Interviewer: The target is a gas vesicle protein from Pseudomonadota.

Target sequence: MIVPNKVTSLDDSVIGKICHLIVEDVEEIAVSELLDLRLKKFVDIGEFILALDVLYSLGRIELDVKRELVRYVD

Starting binder: NSDVLAKYIILLIWHLSKKIRKAIKEFEENGGDSEEELLKAIKEAVVEAADEFEEFLEEQVENGEMSEDDLEIMKNAIASEVERVLAAQ

Modelled complex:
Amino acid sequence: MIVPNKVTSLDDSVIGKICHLIVEDVEEIAVSELLDLRLKKFVDIGEFILALDVLYSLGRIELDVKRELVRYVD
Amino acid sequence: NSDVLAKYIILLIWHLSKKIRKAIKEFEENGGDSEEELLKAIKEAVVEAADEFEEFLEEQVENGEMSEDDLEIMKNAIASEVERVLAAQ
Repeated sequence: MIVPNKVTSLDDSVIGKICHLIVEDVEEIAVSELLDLRLKKFVDIGEFILALDVLYSLGRIELDVKRELVRYVD
Repeated sequence: NSDVLAKYIILLIWHLSKKIRKAIKEFEENGGDSEEELLKAIKEAVVEAADEFEEFLEEQVENGEMSEDDLEIMKNAIASEVERVLAAQ
């Protein structure tokens, strides 16, 4: 989890990119599908992972480790 | 490929998040209240967690669960993420 009060010291482009990881009209998505769909929106896999971590820290997603899913929190 | 990478990406996020939360809790329990020292504790936790996870990945390759190519991809991704975190102010 990234501490929220330090988000402004991260590259602002990551904050603007977290929206790419929100897929509308689904409750959950496999991380592999999200990677296939949206990796190209990021500089590299590291930026993709950081954006996911930000969403997780904000409480916007849950992670199902066993099923390898991202679950969107309403 | 994407399926193997997805497994390790989610495990990495989970491991990093756990180590960071633990470091924050320990900092606060020890009476810490400096933002600068908290950021230092977080950076140290991230470095430690990354090292631990890379050792785990090395074991996955030795056990035949992960390819050398996928290991290299994940190590580069971890290094990129750590670099971004360490640059934070």

All structures and binding changes here are computed predictions, not measurements.

The binder's Ala77, in helix 3, rests against target Ile45. Does Ala77→Asn loosen the predicted hold?

Designer: Yes, severely. The candidate has no reliable bound pose, perhaps because asparagine is too large for this spot.

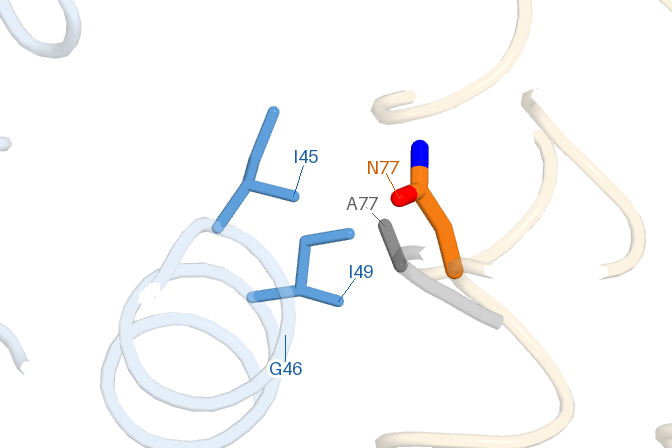
Ala77→Asn near target Ile45, Gly46 and Ile49, with the old side chain gray, the new one orange and target residues blue. In every panel, a dashed line is a polar contact in that particular model; some don't hold up in repeat predictions, and the text doesn't count them.

Interviewer: Leu11, in binder helix 1, only grazes target Val65. Does Leu11→Tyr improve the fit?

Designer: No, predicted binding is about the same. Tyrosine does settle against Val65, but that contact seems to add little.

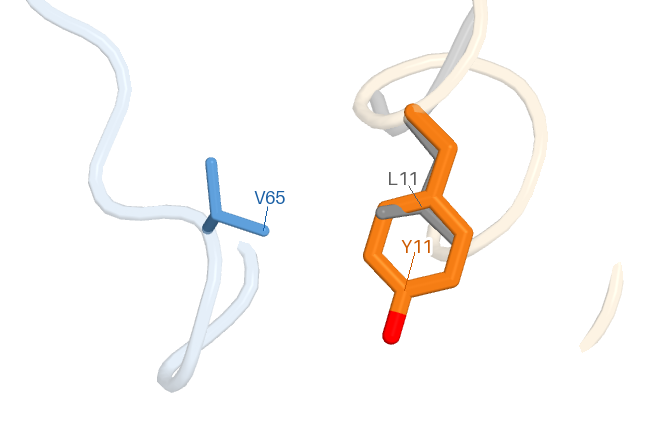
Leu11→Tyr beside target Val65.

Interviewer: Ala88, in a binder loop, touches target Ser9 and Leu10. Ala88→Thr would impair recognition. True?

Designer: Not true; modelled recognition stays steady. Threonine makes no lasting contact with the target, which suggests that the alanine's contacts matter little.

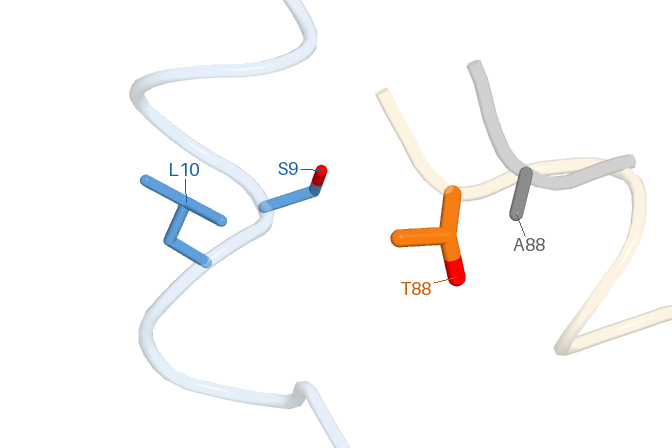
Ala88→Thr beside target Ser9 and Leu10.

Interviewer: Back at the binder's Ala77, against target Ile45, does Ala77→Leu weaken the hold?

Designer: Yes, the predicted hold is much weaker, with no dependable pose. Leucine is hydrophobic and should suit an isoleucine neighbour, so size is a likelier problem than polarity.

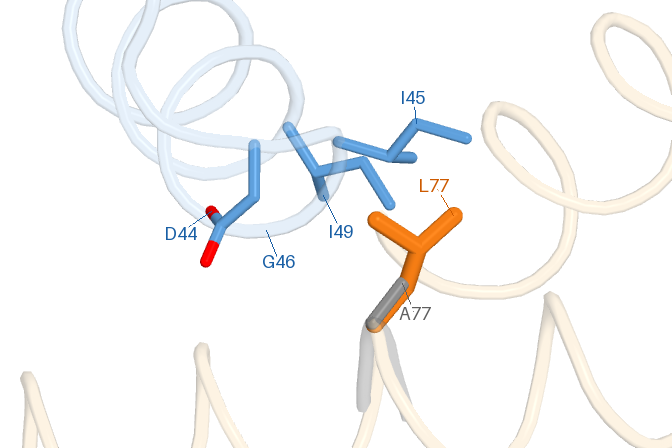
Ala77→Leu, laid onto the earlier design's pose, near target Asp44, Ile45, Gly46 and Ile49.

Interviewer: Arg21, in binder helix 1, lies against target Met1. Does Arg21→Met make the surfaces match better?

Designer: No, computed binding hardly moves. The new methionine finds no stable partner, so the contact with the start of the target chain appears dispensable.

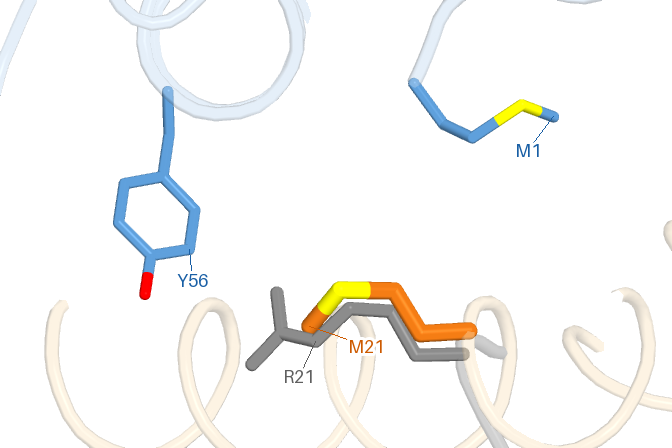
Arg21→Met with target Met1 and Tyr56.

Interviewer: Lys7, in the same binder helix, leans on target Glu68. Is it true that Lys7→Tyr would harm recognition?

Designer: No, predicted recognition stays level. Tyrosine also leans on Glu68, so a positive charge seems unnecessary here. Elsewhere, binder Arg84 moves its salt bridge from target Asp44 to Asp11, and binder Glu81 loses touch with target Ile49. The starting binder remains the best design so far.

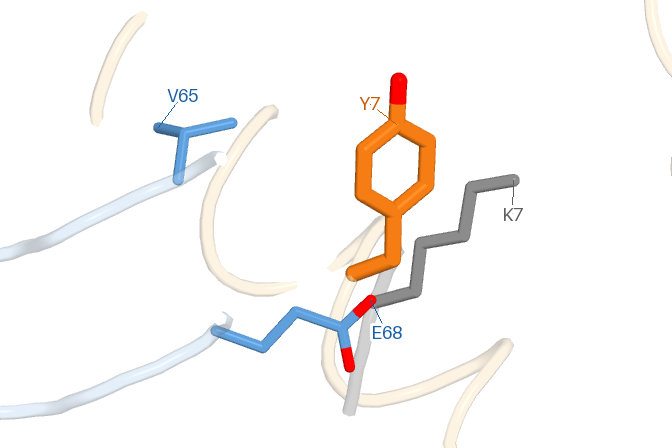
Lys7→Tyr with target Val65 and Glu68.

Interviewer: Ser17, also in binder helix 1, touches target Met1 and Tyr56. Does Ser17→Gln improve complementarity?

Designer: Yes, predicted binding improves, and the swap is carried forward. Glutamine gives up Met1, stays against Tyr56 and forms hydrogen bonds to target Asp53 and Ser57. Its longer side chain probably brings an amide to polar groups that serine cannot reach. Binder Glu81 also picks up a contact with target Gly46.

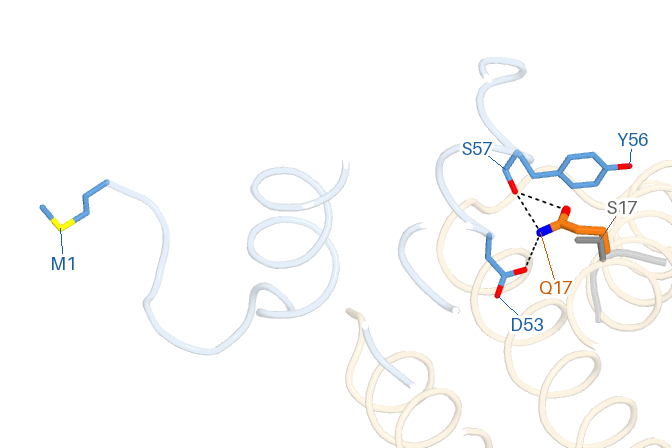
Ser17→Gln among target Met1, Asp53, Tyr56 and Ser57.

Interviewer: With Gln17 in place, the binder's Ala77 still meets target Ile45. Does Ala77→Ile reduce the hold?

Designer: Yes, the modelled hold drops sharply, and no convincing pose emerges. Isoleucine branches right beside the backbone, where there seems to be little room.

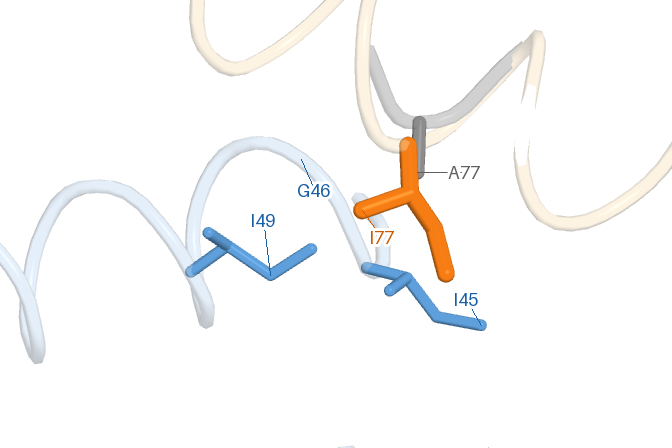
Ala77→Ile, laid onto the earlier design's pose, near target Ile45, Gly46 and Ile49.

Interviewer: At that same contact with target Ile45, Ala77→Leu would impair recognition in the Gln17 design. True?

Designer: True, predicted recognition is badly impaired, again without a trustworthy pose. The hydrogen bonds from Gln17 apparently cannot offset crowding here, so alanine stays.

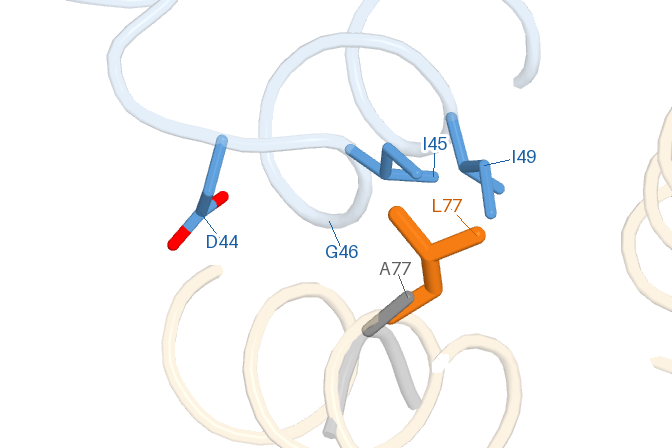
Ala77→Leu in the Gln17 design, laid onto the earlier pose, near target Asp44, Ile45, Gly46 and Ile49.

Interviewer: Ile9, in binder helix 1, nestles against target Leu35 and Ile49. Does Ile9→Leu give a better fit?

Designer: No, predicted binding is far worse, and the candidate cannot be placed on the target with any certainty. The two side chains are equal in size and both hydrophobic, so the position of the branch probably matters.

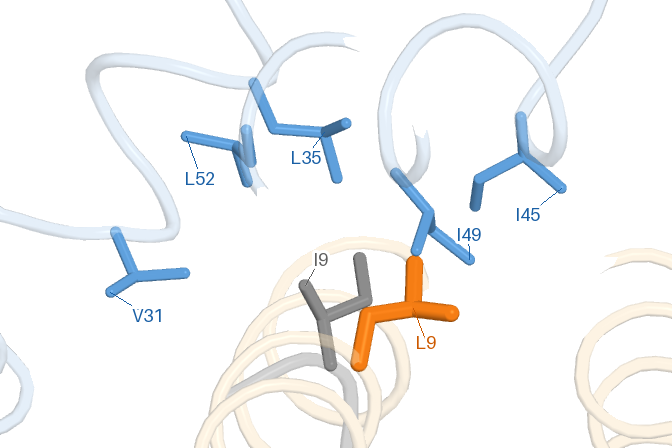
Ile9→Leu among target Val31, Leu35, Ile45, Ile49 and Leu52.

Interviewer: Arg84, in binder helix 3, lies along target Glu47 and Leu50. Does Arg84→Asn weaken the grip?

Designer: No, the expected grip is much the same, and the swap is not kept. Asparagine touches target Leu10 and Leu50. Target Ile45 now meets binder Ile9 and Ile73 instead of Ala77. Binder Ser80 loses its hydrogen bond to target Asp44, and binder Ser2 its contact with target Ser32. These gains and losses may roughly cancel.

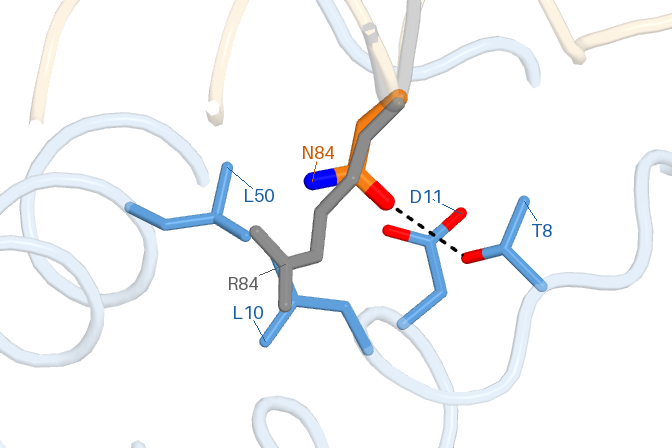
Arg84→Asn, with the old binder laid onto the new pose, near target Thr8, Leu10, Asp11 and Leu50.

Interviewer: Leu12, in binder helix 1, sits against target Ile49. Suppose I say that Leu12→Phe would impair recognition?

Designer: Not so; predicted recognition improves greatly, making this the best design so far. Phenylalanine has the same single partner, Ile49, so the contacts alone don't explain the gain. Its broad ring may cover that side chain more fully or brace the binder's own helices.

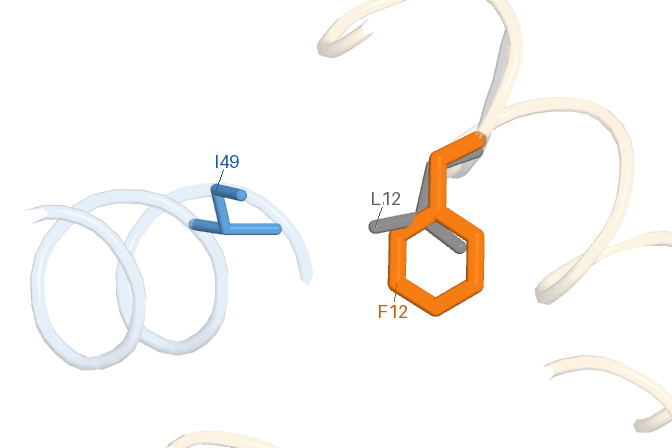
Leu12→Phe beside target Ile49.

Interviewer: The binder now carries Phe12 and Gln17, and its Ile9 touches target Leu35 and Ile49. Does Ile9→Ala improve complementarity?

Designer: No, computed binding worsens greatly. Alanine keeps Ile49 but loses Leu35, probably leaving a hollow. Binder Phe12 also slips off Ile49, and binder Ser80 and Glu81 part from target Asp44 and Gly46, respectively. New contacts from binder Leu5 to target Ile45 and binder Lys7 to target Glu68 don't make up for it.

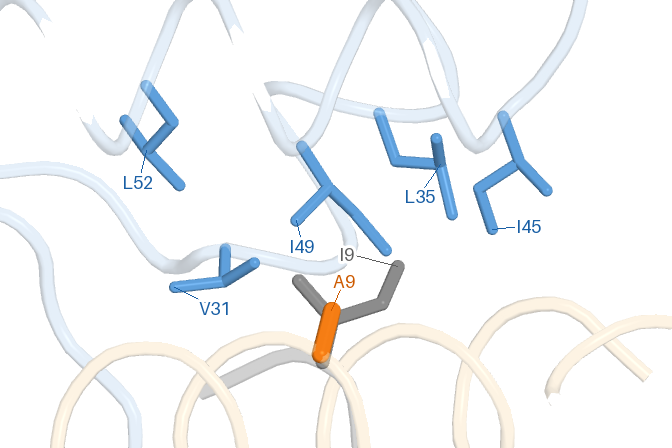
Ile9→Ala among target Val31, Leu35, Ile45, Ile49 and Leu52.

Interviewer: Glu81, in binder helix 3, touches target Gly46, Ile49 and Leu50, close to target Asp53. Does Glu81→Val reduce the hold?

Designer: No, the predicted hold becomes firmer, and this swap is kept too. Valine retains all three contacts. It likely suits that nonpolar patch better while removing repulsion from the negatively charged Asp53. Elsewhere, binder Asp3 gains a hydrogen bond to target Ser32, and binder Ala6 and Lys7 reach target Glu68, although binder Arg84 loses a salt bridge with target Asp44.

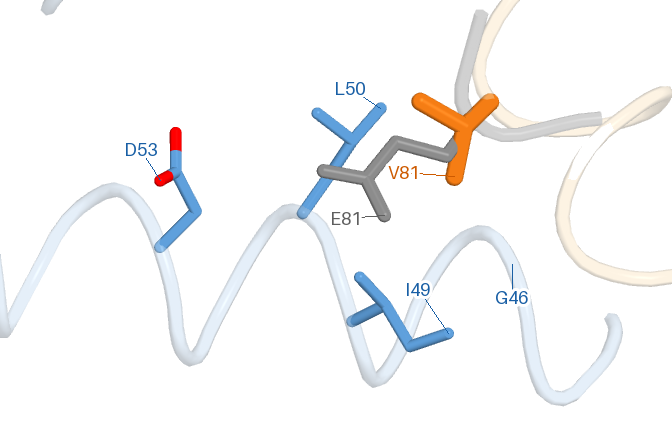
Glu81→Val with target Gly46, Ile49, Leu50 and Asp53.

Interviewer: In this design, the binder's Leu11 rests on target Val65. Leu11→Asp would impair recognition. True?

Designer: True, modelled recognition suffers, so leucine stays. Aspartate scarcely reaches Val65, and binder Ala6, Ile10 and Ile13 lose contact with target Glu68, Val31 and Tyr56, respectively. Since tyrosine is tolerated here, the likely trouble is a short, charged side chain beside a nonpolar one.

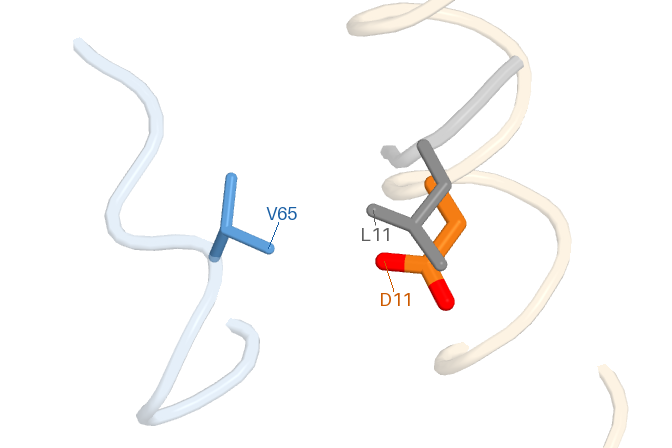
Leu11→Asp beside target Val65.

Interviewer: Ala6, in binder helix 1, sits among target Val31, Ser32 and Glu68. Does Ala6→Lys improve the fit?

Designer: No, predicted binding is much worse. Lysine touches target Val31, Ser32 and Leu35, but leaves Glu68 rather than pairing with it. Binder Ser2 and Asp3 come away from Ser32, and binder Gln17 loses its hydrogen bond to target Ser57 while settling against target Asp53. The long side chain may wedge this end of the helix outward.

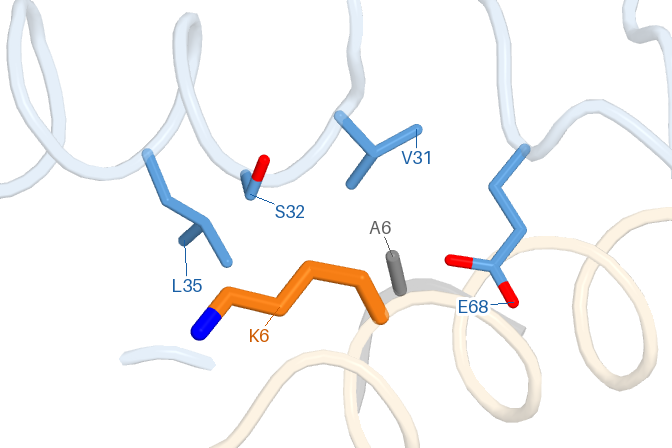
Ala6→Lys among target Val31, Ser32, Leu35 and Glu68.

Interviewer: Which candidate comes out best overall?

Designer: The one with Leu12→Phe + Ser17→Gln + Glu81→Val. It is predicted to bind far better than the starting binder, and its interface is modelled with confidence.

Its sequence: NSDVLAKYIILFIWHLQKKIRKAIKEFEENGGDSEEELLKAIKEAVVEAADEFEEFLEEQVENGEMSEDDLEIMKNAIASVVERVLAAQ

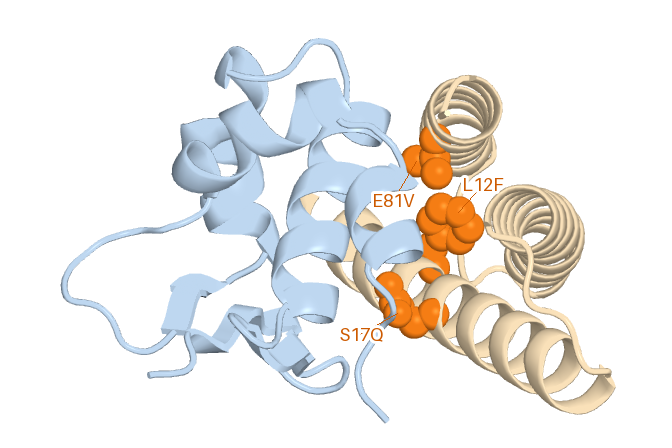
The whole final complex, with the target pale blue, the binder pale orange and the side chains from Leu12→Phe + Ser17→Gln + Glu81→Val as orange spheres.

Interviewer: What does this target want from a binder?

Designer: The predictions favor a largely hydrophobic face, built from binder helices 1 and 3, around target Ile49. On the binder, that means isoleucine at 9, phenylalanine at 12 and valine at 81, with Ile10, Ile13 and Trp14 extending the surface toward target Val31, Tyr56, Leu63 and Val65. Alongside, they favor glutamine at 17, which is long enough to hydrogen-bond to target Asp53 and Ser57. Binder positions 7, 21, 84 and 88 each tolerate the one swap tried.

They also favor keeping the binder's small alanines at 6 and 77. The changes to avoid are extra bulk at 77, lysine at 6, a smaller or differently branched side chain at 9, and a negative charge at 11 or 81.